Target, an FAD-binding FR-type domain-containing protein from Chitinophaga (possibly a single domain of it): MSYLKDKAKAFFMARLGKTARVVATTYITDHLLMVRLQLPDAIKWRSCQHLKFETERSQLRDYTLASWNAATQEATLLIDVGHDGPGSNWARQLQSGSSAVYAGPGGGFHQPTAATHLVCIGDASAIGHFISLYLRKAPAQQFHTLVSHHQPLPAQLLEMPVTTILNYTSGMIEWLTQRDLPMNDTTFYVAGQVRLVVQTRKLLKQLGATHIKPAGFWE

Starting minibinder, 67 residues: KLKSVDDLEKKFLSYYEKLKKEGKKSAQDIVDDLERLFADNFDIAYIPSSQVNDLIFIVIYLYFVLS

The predicted pose of the binder on its target:
């Protein structure tokens, strides 16, 4: 199976691969890297689309487009680099002028609903997913983002307001209980590590949430 | 909705068997079809994208190289 998987990845990238140019990289924290890319082709951007990147040892990793600038053909990614793995190791080596080989776009299965309140909850791997929802929401919708991170994040990322949760479970419960969210008019988007997503959905249901859109990104 | 990688493999292989019989699709169309099939039939909280991707790559390889 390993030999077949390697051949399949190589064929996929030979058939569908394109090369982007890294314009800039910025560490938001020591574990969160912002990457701005210029793509060779325009995309019709929808929230929560991803690109599939060739990383270390020909491993492919999906990263969500946080934003898209059609005039410059620039995509912005937020990449969790706080661990050892092909994606993180590859991303830490990026600098202005680097090439990045990718395929896509794909995904785009989450869009802002018509609910008055949109609440995003997850870890750093999901920040790009949440920003793309924020940038595509209706102006009147209220938007909250709770991100598990080992240190405080900026209060805004690409204009999206961010609440950092240092102790995930207690912090999330405290935040929710201090709010009087109308659960029938609130959509929850929960994304990141599978274990975190499953546990969070369970807790939200126990607290009365009725509209939960999950996405598991990694083990 | 389904939650297991085994069920994902079965669904993707069933798609591949239909694809073999029904005519040409581009590689991008196959990716789009498989991602939609995953999103429509599975609880996407339980299956990380890397596992979905591996199966997509295999289906494409089977269709264009081995069939």
């Amino acid at each position: 199976m390993s030999y077949l998987k390697d051949k399949a990845k190589a064929f996929f990238m030979a058939r569908l691969g394109k090369t982007a140019r890294v314009v800039a990289t910025t560490y938001i924290t020591d574990h969160l890297l912002m990457v701005r890319l210029q793509l060779p082709d325009a995309i019709k951007w929808r929230s929560c689309q991803h690109l599939k990147f060739e990383t270390e040892r020909s491993q492919l990793r999906d990263y969500t487009l946080a934003s898209w600038n059609a005039a410059t053909q620039e995509a912005t990614l937020l990449i969790d680099v706080g661990h050892d793995g092909p994606g993180s190791n590859w991303a830490r080596q990026l600098q202005s002028g680097s090439s990045a080989v990718y395929a896509g776009p794909g995904g785009g299965f989450h869009q802002p609903t018509a609910a008055t309140h949109l609440v995003c909850i997850g870890d750093a791997s999901a920040i790009g997913h949440f920003i793309s929802l924020y940038l595509r929401k209706a102006p009147a919708q209220q938007f909250h983002t709770l991100v598990s991170h080992h240190q405080p994040l900026p209060a805004q990322l690409l204009e999206m307001p961010v609440t950092t949760i240092l102790n995930y479970t207690s912090g999330m419960i405290e935040w929710l209980t201090q709010r009087d969210l109308p659960m029938n008019d609130t959509t929850f988007y929960v994304a990141g590590q599978v274990r975190l997503v499953v546990q969070t959905r369970k807790l939200l249901k126990q607290l009365g949430a009725t509209h939960i859109k999950p996405a598991g990104f990694w083990e | 909705k389904l939650k297991s990688v085994d069920d994902l493999e079965k669904k993707f292989l069933s798609y591949y068997e239909k694809l073999k019989k029904e005519g040409k699709k581009s590689a991008q169309d196959i990716v789009d079809d498989l991602e939609r099939l995953f999103a429509d039939n599975f609880d996407i909280a339980y299956i990380p994208s890397s596992q979905v991707n591996d199966l997509i790559f295999i289906v494409i390889y089977l269709y264009f190289v081995l069939s």

The site spans a helical stretch of the target from Leu4 to Leu16, strand residues including His50, Lys52 and Asp62, a loop around Gly107, and a patch formed by Val194 to Arg201 and Pro214 to Glu219. The binder meets it with its second and third helices and the loop between them.

All structures and binding outcomes here are computed predictions, and none is measured. Each variant is made from the parent, the best design so far, and compared with it.

Does F64L favour or disfavour binding to the target?

Prediction: It strongly disfavours binding. In the binder's third helix, Phe64 lies against target Phe11 and Arg15, whereas leucine reaches only Phe11. The broad ring probably covers the arginine side chain in a way leucine cannot.

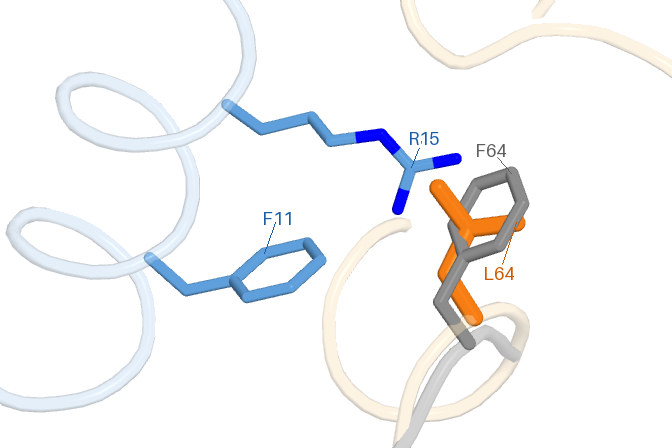
F64L beside target Phe11 and Arg15, with the old side chain gray, the new one orange and target residues blue. Throughout, dashed lines are the polar contacts of just the one model drawn; the description keeps to bonds found in a majority of the models.

In which direction does Y61M shift affinity?

Prediction: Downward; affinity likely drops. Methionine at this third-helix position touches the same target residues as tyrosine: Leu4, Lys7, Ala8 and Phe11. The contacts do not explain the loss, though a rigid ring may fill the space better than a flexible chain.

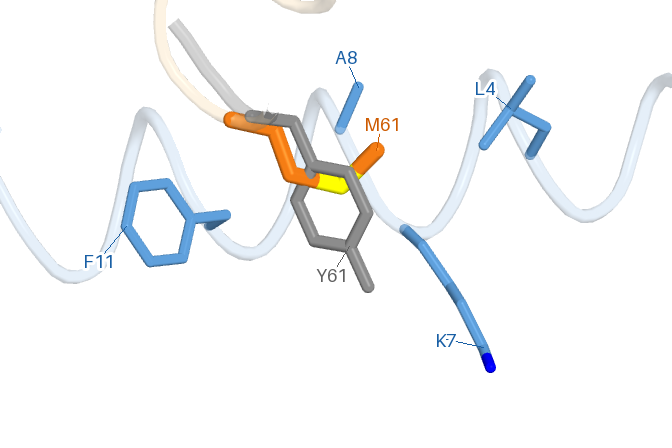
Y61M among target Leu4, Lys7, Ala8 and Phe11.

Can the I44S variant out-bind the parent?

Prediction: Yes, it can, and it becomes the parent. In the binder's loop, Ile44 rests against target Pro214 and Ala215. Serine trades that packing for a hydrogen bond to the Pro214 backbone and keeps the main-chain bond to target Gly216. A small polar group seems better suited to this exposed backbone.

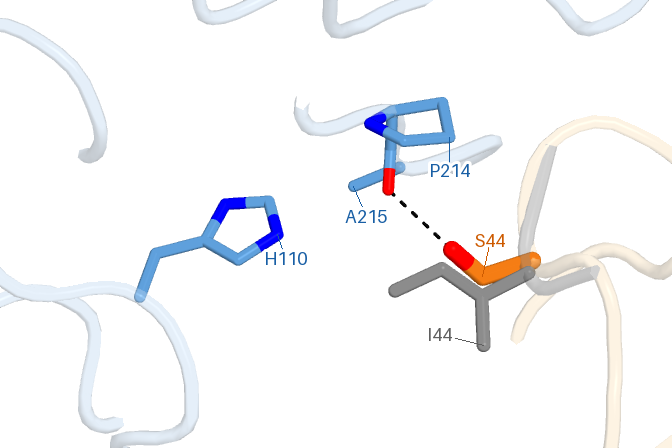
I44S with target His110, Pro214 and Ala215.

Is F64M favourable or unfavourable for binding?

Prediction: It is unfavourable. Like leucine, methionine keeps target Phe11 and loses Arg15. A new salt bridge from binder Asp54 to target Lys9 does not compensate, suggesting that position 64 needs more than a merely hydrophobic side chain.

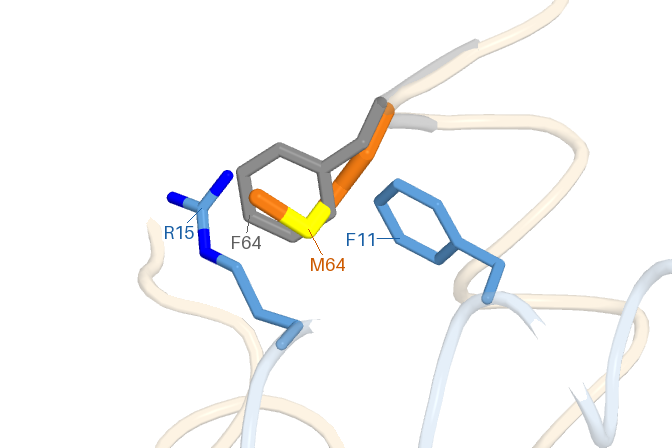
F64M beside target Phe11 and Arg15.

Which way does V65L move affinity?

Prediction: Downward; weaker binding is expected. Val65, near the end of the binder's third helix, touches target Phe11, but leucine finds no lasting partner. The shorter side chain may simply fit this edge better.

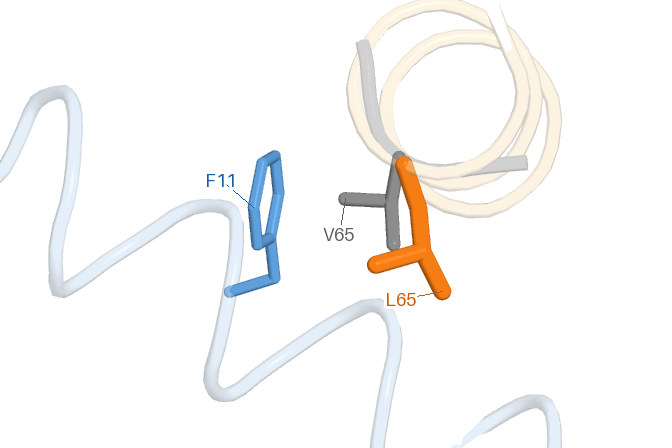
V65L near target Phe11.

Can A45L+P48V+Y61V bind more tightly than the parent?

Prediction: No, it falls far short. In the binder's loop, Leu45 adds target Val197 and Arg201 to its Pro214 contact, while Val48 keeps Trp218 but loses Val194 and Glu219. Binder Val61 retains only target Ala8. The loop also loses its Asp43 salt bridge to target Arg201, its Ser44 bond to Gly216 and its Tyr46 contact with Val198. A displaced loop and the missing ring could both contribute.

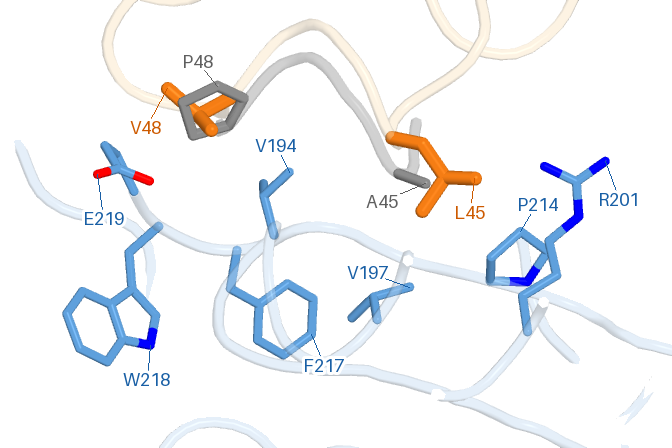
A45L+P48V with target Val194, Val197, Arg201, Pro214, Trp218 and Glu219.

Does S44D help or hinder binding?

Prediction: It does neither, so Ser44 stays. Aspartate keeps the main-chain bond to target Gly216 and touches Ala215, but lacks the hydrogen bond to Pro214. Serine's advantage over isoleucine may therefore owe more to being small and polar than to that particular bond.

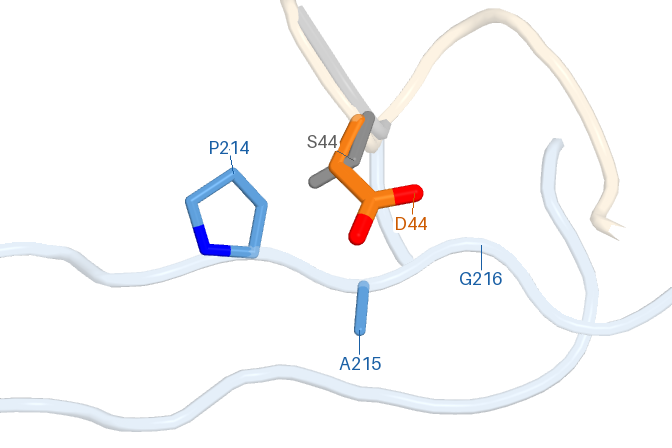
S44D with target Pro214, Ala215 and Gly216.

In which direction does N53W+D54Q+F57G shift affinity?

Prediction: Sharply downward. In the binder's third helix, Trp53 gives up hydrogen bonds to target Lys52 and Asp62 for one to His50 and wider packing. Gln54 loses the salt bridge to target Lys5, and Gly57 all but vacates the pocket of target Ala8, Lys9, Phe12 and Leu60. Binder Glu35 also lets go of target His50 and Lys52. No single mutation can be blamed.

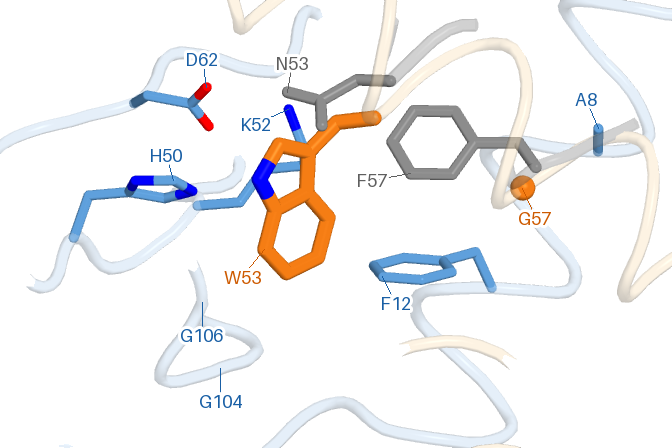
N53W+F57G with target Ala8, Phe12, His50, Lys52 and Asp62.

Can R36Q+P48S+S49Q out-bind the parent?

Prediction: Yes, and all three mutations carry forward. Binder Gln36 touches target Phe109 just as arginine does. Binder Ser48 loses target Val194, keeps Trp218 and hydrogen-bonds to Glu219. At the start of the third helix, where Ser49 only grazes the target, Gln49 meets Asp62 and forms a main-chain bond with Gly216. The added polar pairing plausibly helps, but the credit belongs to the set.

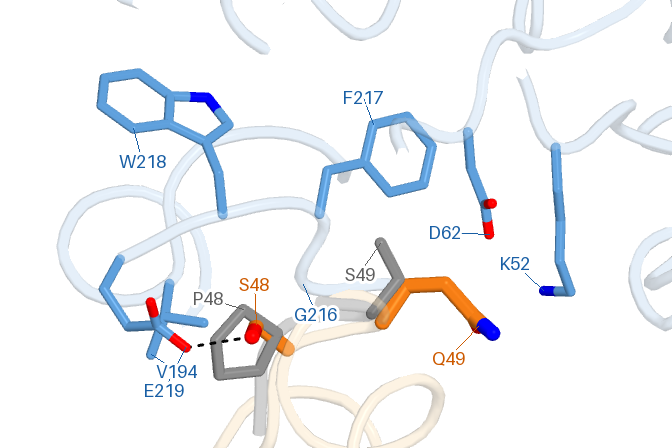
P48S+S49Q with target Asp62, Val194, Gly216, Trp218 and Glu219.

Does A27V+E35Y+N53R favour or disfavour binding?

Prediction: It disfavours binding by a wide margin. In the binder's second helix, Val27 adds a contact with target Phe12, and Tyr35 bonds to Lys52 but forfeits glutamate's salt bridge there and its hydrogen bonds to His50 and Gly107. Binder Arg53 replaces hydrogen bonds to target Lys52 and Asp62 with packing and a salt bridge, respectively. Binder Phe64 loses target Arg15. Together, the larger side chains may crowd a closely fitted polar network.

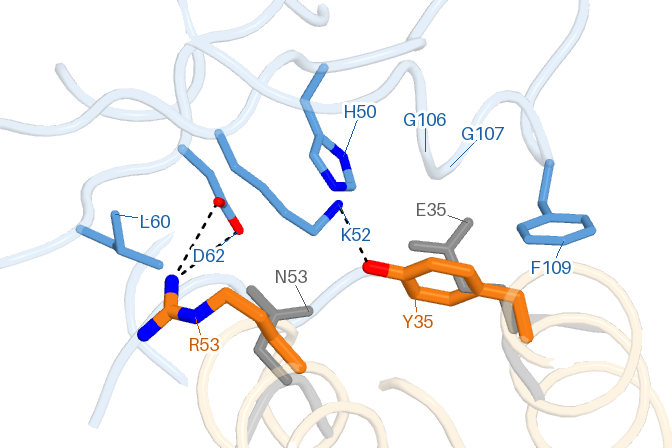
E35Y+N53R with target His50, Lys52, Asp62, Gly107 and Phe109.

Which way does F64K move affinity?

Prediction: Downward; affinity likely falls. Lysine keeps target Phe11 but misses Arg15, whose positive charge may repel it, and binder Gln51 loses its hydrogen bond to target Glu219. Since uncharged leucine and methionine also fall short, the missing ring is the simpler explanation.

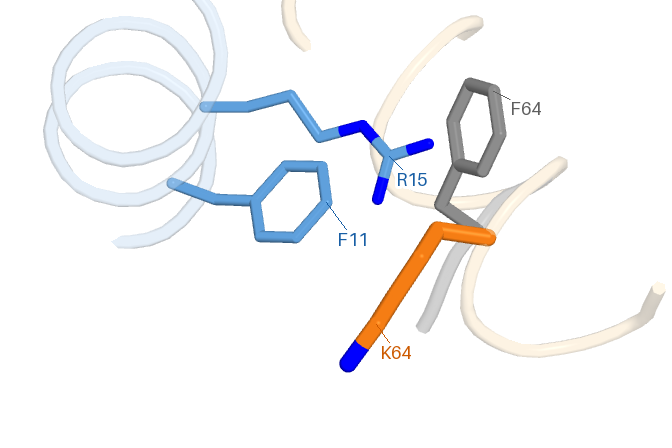
F64K beside target Phe11 and Arg15.

Can the F57Y variant bind more tightly than the parent?

Prediction: Yes, it can, and Tyr57 is kept. Either ring sits among target Ala8, Lys9, Phe12, Lys52 and Leu60, so these contacts alone do not explain the gain. The hydroxyl may suit the lysine-edged pocket, and a new main-chain bond between binder Ser50 and target Phe217 may contribute.

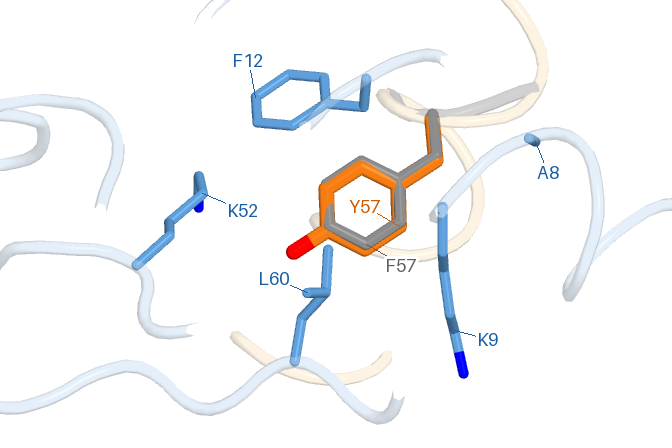
F57Y among target Ala8, Lys9, Phe12, Lys52 and Leu60.

Does E35H+Q36F+Y57Q help or hinder binding?

Prediction: It hinders binding greatly. Binder His35 and Phe36 touch target Phe109, but glutamate's hydrogen bonds to His50 and Gly107 disappear. Binder Gln57 keeps target Ala8 and Phe12 while losing Lys9, Lys52 and Leu60. Lost polar anchoring and an underfilled pocket are both plausible causes.

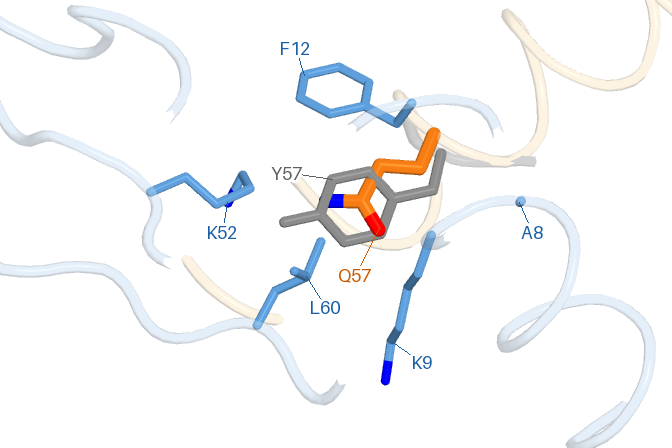
Y57Q among target Ala8, Lys9, Phe12, Lys52 and Leu60.

In which direction does A27W shift affinity?

Prediction: Downward; affinity likely drops. For all its bulk, tryptophan touches only target Leu16, as alanine does, and binder Phe64 loses target Arg15. The large ring may disturb that neighbouring contact.

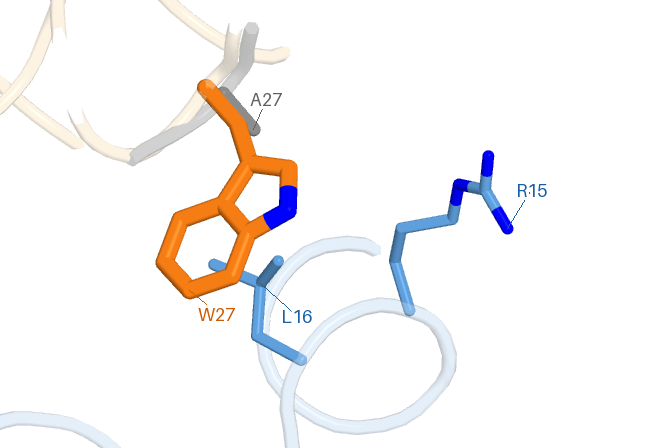
A27W near target Arg15 and Leu16.

Can E35D+Y57E+I58Y out-bind the parent?

Prediction: No, it falls short. Binder Asp35 keeps the bond to target Gly107 but no longer reaches His50. Binder Glu57 forms salt bridges with target Lys9 and Lys52 while losing Ala8 and Leu60, and its neighbour Tyr58 touches target Met1 and Leu4 instead of Lys5. In this combination, charge pairing apparently cannot repay what is lost.

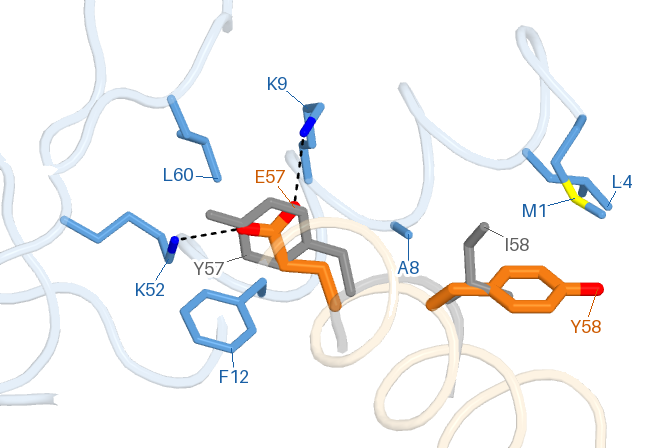
Y57E+I58Y with target Met1, Leu4, Lys9, Phe12 and Lys52.

Is A39P+S44P+Q49P favourable or unfavourable for binding?

Prediction: It is highly unfavourable. Binder Pro39 still touches target Phe109, Pro44 loses the hydrogen bond to target Pro214, and Pro49 exchanges target His50 and the Gly216 bond for contact with Phe217. Binder Glu35 and Gln36 also leave target Phe109, and Ser48 leaves Trp218. Proline restricts the backbone and lacks an amide hydrogen, so these mutations may distort the loop and its flanking helices.

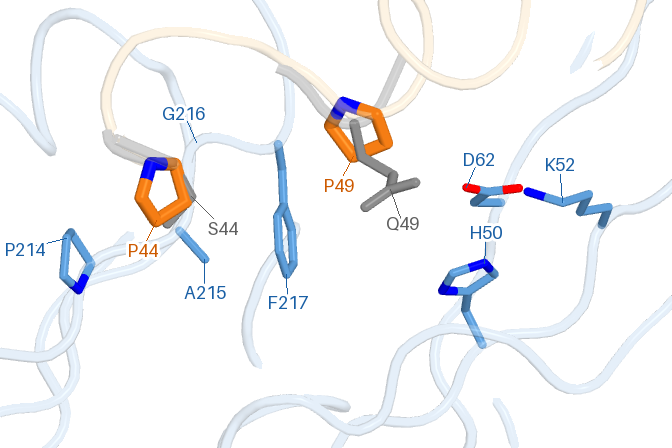
S44P+Q49P with target His50, Pro214, Ala215, Gly216 and Phe217.

The best design overall carries R36Q+I44S+P48S+S49Q+F57Y and is predicted to bind far better than the start, with a confidently modelled interface: KLKSVDDLEKKFLSYYEKLKKEGKKSAQDIVDDLEQLFADNFDSAYISQSQVNDLIYIVIYLYFVLS

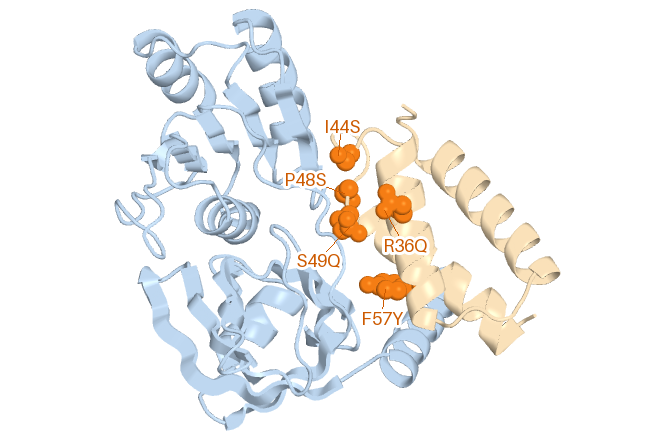
The final complex, with the target pale blue, the binder pale orange and side chains that differ from the start as orange spheres.

What does this target want from a binder?

The predictions favour aromatic rings along the binder's third helix, facing the target helix around Ala8, Phe11 and Phe12: tyrosine at 57 and 61 and phenylalanine at 64. At the margins, they prefer alanine to tryptophan at 27 and valine to leucine at 65.

Along target Pro214 to Glu219, they favour polar side chains and backbone hydrogen bonding, with serine or aspartate at binder position 44, and Ser48 and Gln49 as a set with Gln36. Binder Glu35, Asn53 and Asp54, which pair with target His50, Lys52, Asp62 and Lys5, also look worth keeping, though that evidence comes only from combined mutations.

The predictions argue against replacing the rings with aliphatic or polar side chains and, less directly, against bulk in the polar centre or a cluster of new prolines around the loop. An added salt bridge is no assurance of tighter predicted binding when existing contacts are lost.